# Designing an antibody against a PIN domain nuclease

The target is the PIN domain nuclease of a toxin-antitoxin system from Pseudomonadota.

Target sequence: MRLLLDTHCFLWLNGQPEKLGAVSLNACRNPENPLFLSLISLWEIQIKHQLGKLDLKVPWQQMLNVQQAQNDLRILPVSLTHIVQLGQLPMHHGDPFDRMLIAQAQFEGMALVTADAAMGPYDVEVIW

Starting antibody Fv, with each chain numbered sequentially: VH: EVQLVESGGGVVQPGRSLRLSCAASGFTFSSYYMHWVRQAPGKGPEWVAVIGGNVPFTHSADSVKGRFTISRDNSFNTLYLQMNSLGPEDTAVYYCARPKVPSRKSGSPNHLAFWGQGTLVTVSS VL: QSVLTQPPSVSGAPGQRVTISCTGSSSNIGAGEYVHWYQQLPGRAPKLLIFDNKKRPSGVPDRFSGSKSGTSASLAITGLQTEDEAYYYCQSRDMSLDVLVFGGGTKVTVL

The predicted pose of the binder on its target:
């Protein structure tokens, strides 16, 4: 099953894996499940770090390198089809980062790894 | 039951044009991405183009880019392929195809769950 | 030249197991993209046999199974039957170009 990490789950996987539930952590570490991180999550991390809203103990580039080595983490770019999918998404909440991740997961046939209950109204498979 | 019926194939000379049609029934046509796929004699399938349901999105293979145009008319449940500047390399059976799930549901539109019977296009002098 | 590489033919006796390989690259199967399989009987359109690496559509017998590892995928047919004599194609997607890519096909012959 192809997995798409939300932003917080990526950060937890790197530094605080105990904050992932057993189900989500086991899924992320299973080599049968290709693991993805969206460029949108890296953009969110960069913004929040520069605003002082996210404290990074190591650069996110290093976090990415570690996960690529340990879990074969792949980067999911943003495509035109993801933006088209976003335009079809119901307006259940307003977070633009979350909405793009949902659209990407829908189009790509990925399960979204997230603890966020705001994902519940959307037609997307959630792992938690 | 999902049905896809292609028409408009035939024998044409190099450099000519042809328009294929695909009549769709048994599903909400406007909710689905639709594809054209071709298969040359004795060869594997080759993807040609895709079009979105209710959105003006199209994408096509490099081998046909600029020569072929995919379009649809949702009021007549019909998919089209306009083929210009045809050459011998375009000789194939042309299929229309549909993904398993509609575009707004979770599920990749990148597998082809339903295929028509195909229409033969032969480009020869 | 097909983007995905398949053997041109495989054969087996009734009741035996055959496997069909499908080899891609880092831009498709190796990028973590799904692999799909199609069966094409003579004179017919392809029919979806396996999707998303190993899922079977309704009506496909469980003697058909798919697997994926690294840059390659495999279709297995157990309990080979005469009606399984057909061409089989694998399909994936180039994730960067957003194009569907197919194998050249494998003829399964039942001896």
């Amino acid at each position: 099953m192809r997995l798409l990490l939300d932003t917080h789950c990526f950060l937890w996987l790197n530094g605080q894996p105990e904050k992932l539930g057993a189900v989500s952590l086991n899924a992320c570490r299973n080599p049968e499940n290709p693991l993805f991180l969206s460029l949108i999550s890296l953009w969110e991390i960069q913004i929040k770090h520069q605003l002082g809203k996210l404290d990074l103990k190591v650069p996110w580039q290093q976090m990415l390198n570690v996960q690529q080595a340990q879990n074969d983490l792949r980067i999911l770019p943003v495509s035109l089809t993801h933006i088209v999918q976003l335009g079809q998404l119901p307006m259940h909440h307003g977070d633009p980062f979350d909405r793009m991740l949902i659209a990407q997961a829908q189009f790509e046939g990925m399960a979204l790894v997230t603890a966020d209950a705001a994902m519940g109204p959307y037609d997307v498979e959630v792992i938690w | 039951e999902v049905q896809l019926v292609e028409s408009g194939g035939g024998v044409v000379q190099p450099g000519r044009s042809l328009r294929l049609s695909c009549a769709a029934s048994g599903f909400t046509f406007s909710s689905y991405y639709m594809h054209w796929v071709r298969q040359a004699p004795g060869k594997g399938p080759e993807w040609v183009a895709v079009i979105g349901g209710n959105v003006p999105f199209t994408h096509s293979a490099d081998s046909v880019k600029g020569r072929f145009t995919i379009s649809r008319d949702n009021s007549f449940n019909t998919l089209y392929l306009q083929m210009n500047s045809l050459g011998p390399e375009d000789t194939a059976v042309y299929y229309c195809a549909r993904p398993k799930v509609p575009s707004r549901k979770s599920g990749s539109p990148n597998h082809l769950a339903f295929w028509g019977q195909g229409t033969l296009v032969t480009v020869s002098s | 030249q097909s983007v995905l590489t398949q053997p041109p033919s495989v054969s087996g006796a009734p009741g035996q197991r055959v496997t069909i390989s499908c080899t891609g690259s880092s831009s498709n199967i190796g990028a973590g993209e799904y692999v799909h399989w199609y069966q094409q009987l003579p004179g017919r359109a392809p029919k979806l046999l396996i999707f998303d690496n190993k899922k079977r559509p309704s009506g496909v017998p469980d003697r058909f199974s798919g697997s994926k590892s690294g840059t390659s995928a495999s279709l297995a047919i157990t309990g080979l039957q005469t009606e399984d004599e057909a061409y089989y194609y694998c399909q994936s997607r180039d994730m960067s170009l957003d194009v569907l890519v197919f194998g050249g096909g494998t003829k399964v012959t039942v001896l």

All structures and binding effects described here are computed predictions, not laboratory measurements.

## 1. Light M95F

Problem: What is the predicted binding consequence of light M95F?

Solution: Decline. In CDR-L3, light M95 only grazes target R2, F36, L76 and E108. With phenylalanine there, the complex cannot be modelled confidently. A rigid ring may fit less easily than flexible methionine. The starting design remains the running best.

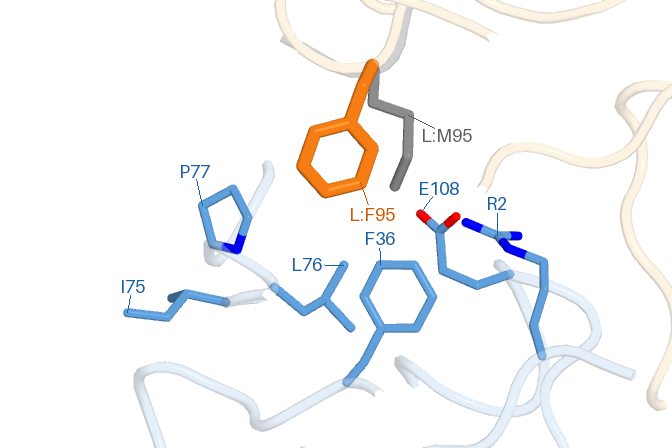
Light M95F near target R2, F36, L76 and E108, with the old side chain gray, the new one orange and target residues blue. Throughout, dashed lines are the polar contacts of just the one model drawn; the text follows the consensus of the predictions, so the two can differ.

## 2. Heavy Y33W and S103A

Problem: Is the predicted effect of heavy Y33W plus S103A on affinity positive, negative or null?

Solution: Positive. In CDR-H1, tyrosine merely brushes target V84, Q85 and F107, whereas tryptophan packs against T81, V84 and F107. In CDR-H3, alanine keeps the backbone hydrogen bond to target Q85 but loses serine's bond to Q88. Nearby, heavy S108 and light Y34 gain bonds to the target backbone, while heavy G107 loses one.

The larger ring plausibly covers this partly hydrophobic patch better, though neither mutation is tested alone. Both enter the running best.

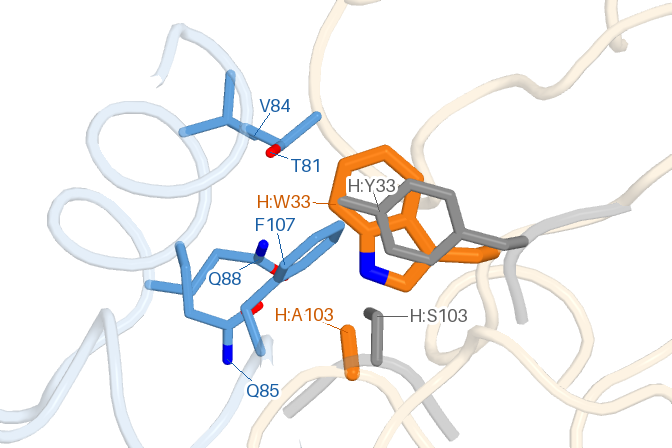
Heavy Y33W and S103A beside target T81, V84, Q85, Q88 and F107.

## 3. Heavy S106W

Problem: Does heavy S106W do anything to predicted binding?

Solution: Yes, it strengthens it. This CDR-H3 serine touches only target D123 and V124, with a backbone hydrogen bond to D123. Tryptophan spreads across target M1, Q106, G109, M110 and D123 through E125, and bonds to the backbone of A105 and M110.

Its broad ring, which carries a hydrogen-bond donor, seems to fill space that serine leaves empty, outweighing a lost bond between light D98 and target T81. The mutation is carried forward.

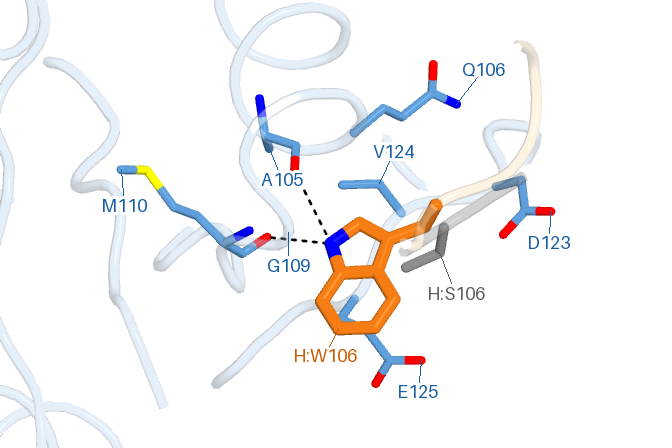
Heavy S106W among target A105, Q106, G109, M110 and D123 through E125.

## 4. Heavy P109K and light G30D

Problem: Would heavy P109K with light G30D hurt the binder's grip on the target?

Solution: Yes, it is predicted to weaken binding sharply. Heavy P109 in CDR-H3 rests against target F107, and light G30 in CDR-L1 lies just within reach of target R74. The variant has no reliable pose to inspect. Replacing proline or glycine can reshape a loop, but either mutation could be responsible. Neither is kept.

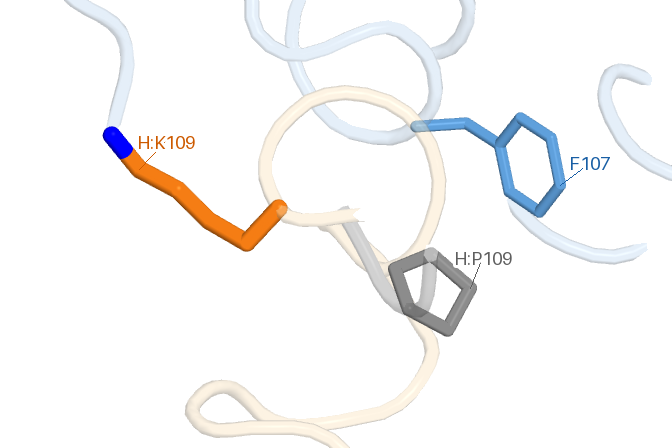
Heavy P109K beside target F107, with the variant laid onto the earlier design's pose.

## 5. Heavy F57I and R104G

Problem: Would the variant with heavy F57I and R104G outcompete the running best for the target?

Solution: Yes, the prediction is that it would. In CDR-H2, isoleucine reaches target L80 as well as the T81 and V84 that phenylalanine touches. In CDR-H3, arginine's packing against target Q88 gives way to a hydrogen bond from glycine's backbone. Meanwhile, heavy W33 loses target V84, and heavy A103 loses its bond to Q85.

Isoleucine may nestle better against the helix, and glycine may let its loop turn toward Q88. Their contributions cannot be separated, and both join the running best.

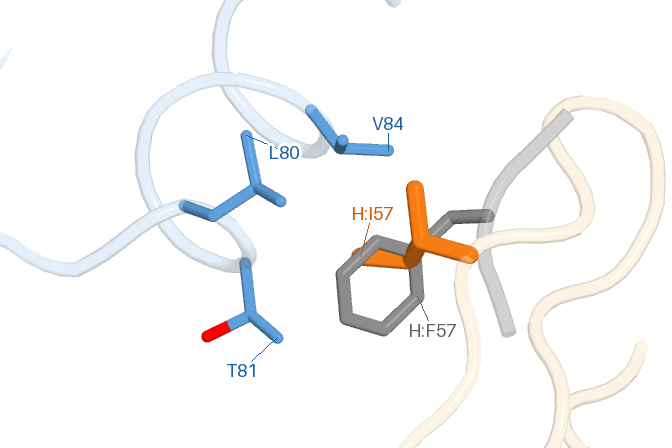
Heavy F57I against target L80, T81 and V84.

## 6. Light Y34H

Problem: How does light Y34H compare with the running best?

Solution: It is predicted to underperform by a wide margin. This CDR-L1 tyrosine packs against target R2 and G109 and hydrogen-bonds to the backbone of both. Histidine yields no trustworthy model of the complex, perhaps because its shorter side chain cannot span the same gap. Tyrosine stays.

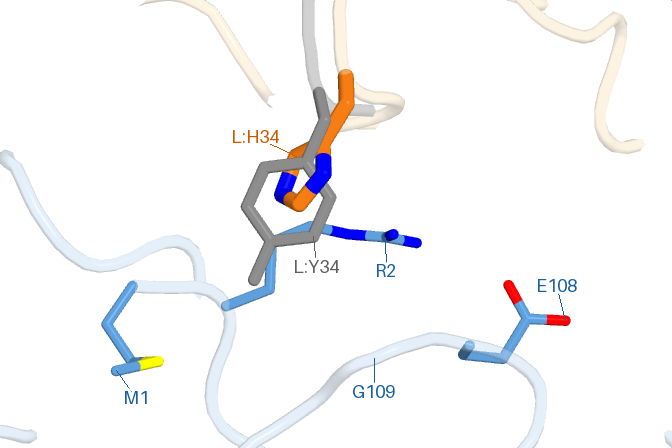
Light Y34H near target M1, R2, E108 and G109.

## 7. Heavy W106S

Problem: What verdict describes the expected effect of heavy W106S on binding?

Solution: Decline. Returning to serine leaves only the packing and backbone bond with target D123. Tryptophan's wider contacts disappear, including its bonds to target A105 and M110. This supports the reading of design 3, and tryptophan is retained.

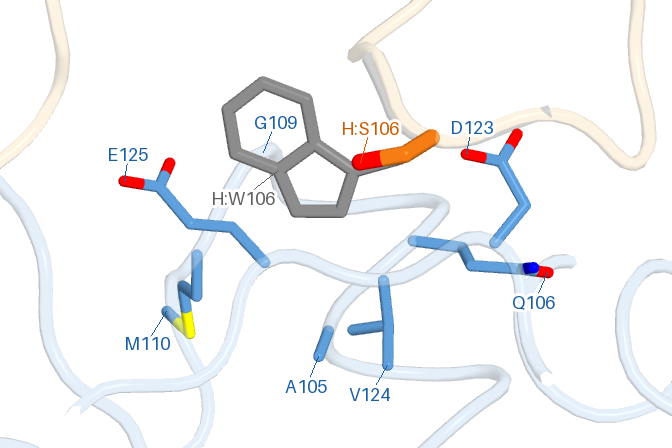
Heavy W106S among target A105, Q106, G109, M110 and D123 through E125.

## 8. Light Y34L

Problem: Is the computed effect of light Y34L on affinity positive, negative or null?

Solution: Negative. Leucine still leans on target R2, but it misses G109 and makes neither of tyrosine's hydrogen bonds. Heavy W106 also loses target M1, and light A31 loses its backbone bond to target R74. Hydrophobic contact alone appears insufficient, so the running best stands.

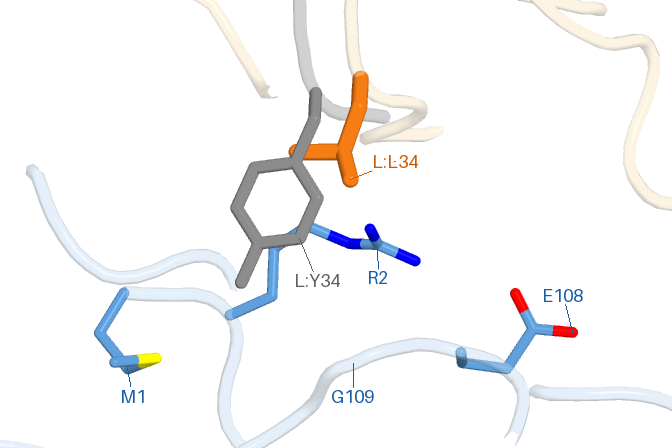
Light Y34L near target M1, R2, E108 and G109.

## 9. Light Y34D

Problem: Does light Y34D change modelled binding at all?

Solution: Yes, it weakens it greatly. Aspartate forms a salt bridge with target R2 but gives up tyrosine's packing and hydrogen bonds. Light G32 also loses its backbone bond to R2. A complementary charge seems a poor trade for that fit, and the mutation is dropped.

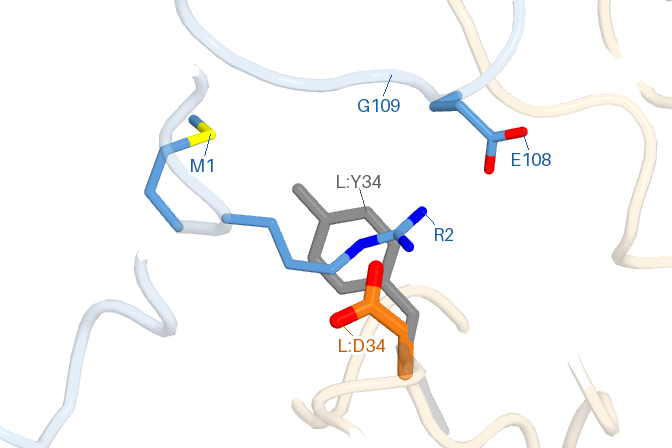
Light Y34D near target M1, R2, E108 and G109.

## 10. Light Y34F

Problem: Would light Y34F loosen the binder's hold?

Solution: Yes, a large loss is predicted. Phenylalanine lacks only tyrosine's hydroxyl, yet it keeps just the packing against target R2. Light M95 also slips off target F36. The hydroxyl probably anchors the ring to the target backbone, although the contacts do not explain why phenylalanine fares worse than leucine. Tyrosine remains.

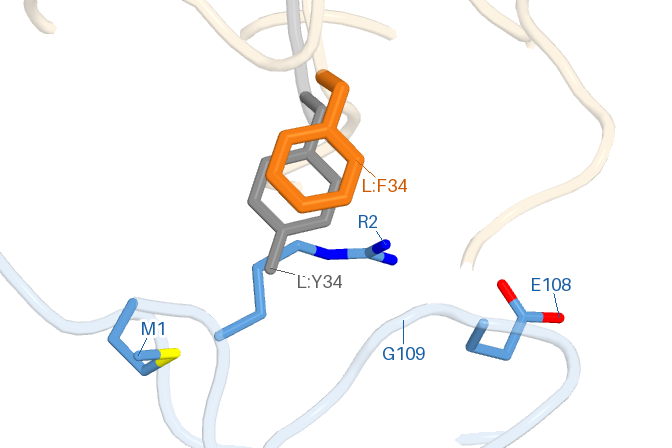
Light Y34F near target M1, R2, E108 and G109.

## 11. Light G32R

Problem: Would light G32R beat the running best in competition for the target?

Solution: No, it is expected to lose badly. Arginine preserves this CDR-L1 glycine's backbone bond to target R2, adds packing against P34 and F36, and forms a salt bridge with D72. However, it brings a positive charge close to target R74. The backbone bonds from light A31 to R74 and from heavy G104 to target Q88 vanish.

Repulsion and a shifted fit may outweigh the new contacts. Glycine is kept.

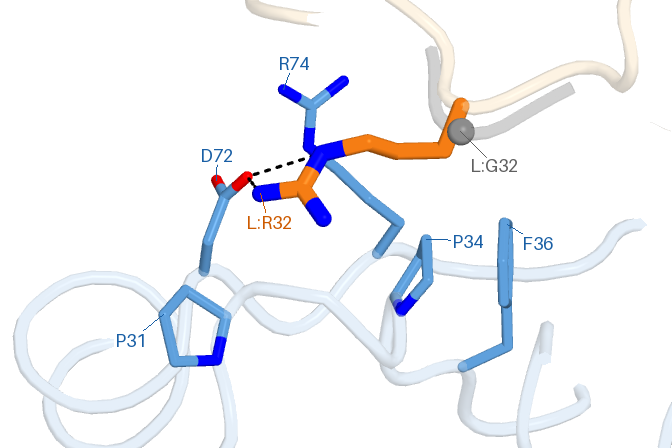
Light G32R among target P34, F36, D72 and R74.

## 12. Light E33D and Y34H

Problem: How does light E33D with Y34H measure up to the running best?

Solution: It is predicted to fall far short. In CDR-L1, aspartate keeps glutamate's salt bridge with target R2 and avoids its close approach to the like-charged target E108. Histidine packs against R2 without tyrosine's hydrogen bonds or G109 contact. Elsewhere, contacts with target V84 and T81 rearrange, and heavy G104 and W106 lose Q88 and M1, respectively.

Y34H alone does very poorly in design 6, so it could account for this result. Both mutations are discarded.

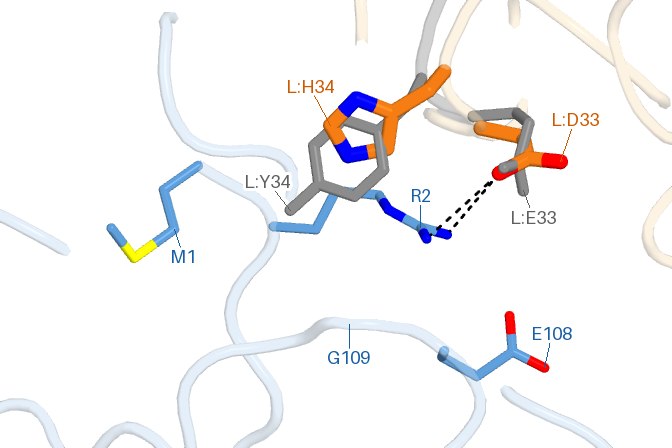
Light E33D and Y34H near target M1, R2, E108 and G109.

## 13. Heavy G104I

Problem: What does heavy G104I mean for predicted binding?

Solution: Decline, and a steep one. Glycine bonds to target Q88 through its backbone, while the isoleucine variant cannot be placed with confidence. Earlier designs accommodate arginine here, so size alone is an unlikely cause. Isoleucine's branching close to the backbone may restrict the loop. Glycine stays.

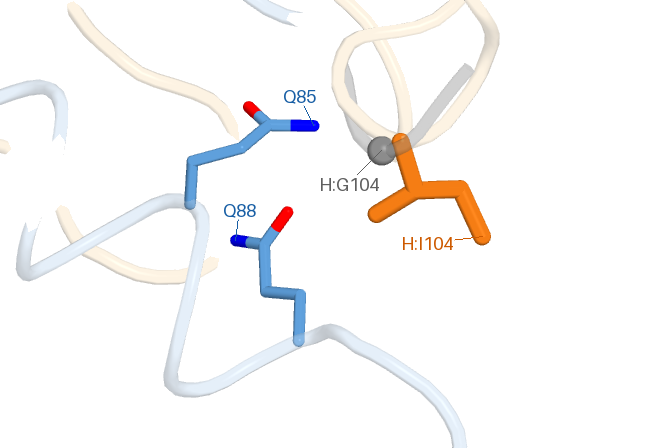
Heavy G104I beside target Q85 and Q88.

## 14. Light A31M and E33D

Problem: Is the modelled effect of light A31M plus E33D on affinity positive, negative or null?

Solution: Strongly negative. In CDR-L1, methionine loses alanine's backbone bond to target R74 and only skims F36, R74 and I75. Aspartate again keeps the salt bridge with target R2 while avoiding E108. Light Y34 loses its bond to the R2 backbone, and heavy W106 loses target M1. The loop may have shifted, though neither mutation can be singled out. Neither is carried forward.

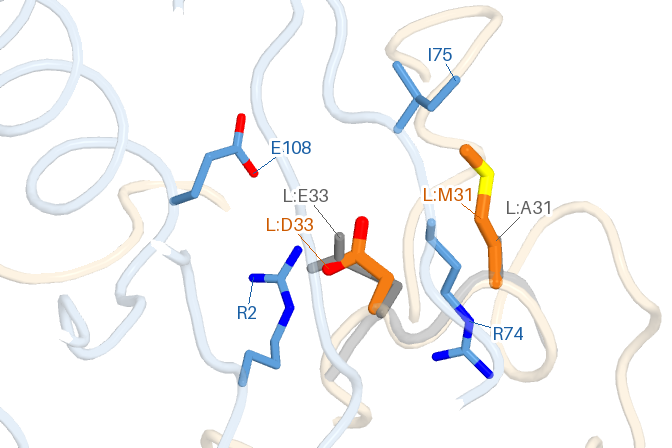
Light A31M and E33D near target R2, R74, I75 and E108.

## What this target wants from a binder

The best overall is design 5, which carries heavy Y33W, F57I, S103A, R104G and S106W with the original light chain. It is predicted to bind far better than the start, with moderate confidence in the modelled interface.

Its sequence: VH: EVQLVESGGGVVQPGRSLRLSCAASGFTFSSYWMHWVRQAPGKGPEWVAVIGGNVPITHSADSVKGRFTISRDNSFNTLYLQMNSLGPEDTAVYYCARPKVPAGKWGSPNHLAFWGQGTLVTVSS VL: QSVLTQPPSVSGAPGQRVTISCTGSSSNIGAGEYVHWYQQLPGRAPKLLIFDNKKRPSGVPDRFSGSKSGTSASLAITGLQTEDEAYYYCQSRDMSLDVLVFGGGTKVTVL

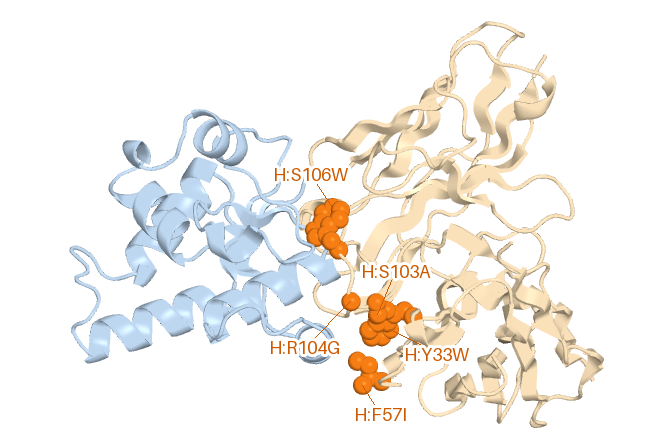
The final complex, with the target pale blue, the binder pale orange and side chains that differ from the start as orange spheres.

The predictions most clearly favor tryptophan at heavy 106, packing widely and bonding to the backbone of target A105 and M110, and tyrosine at light 34, bridging target R2 and G109.

They also favor hydrophobic cover over target L80, T81, V84 and F107, supplied by heavy W33, V55, I57 and P109, along with glycine at heavy 104 beside target Q88. The evidence for heavy W33 and I57 comes only from paired mutations.

On the light chain, the favored design keeps G30, A31 and G32 small, with their backbones bonding to target R74 and R2. Light E33 and R93 pair with target R2 and E108, respectively, and flexible light M95 rests on target F36.

The predictions argue against giving up the ring at heavy 106 or the tyrosine at light 34, and against isoleucine at heavy 104, phenylalanine at light 95 or arginine at light 32. In these models, a new salt bridge does not make up for lost backbone hydrogen bonds and a disturbed fit.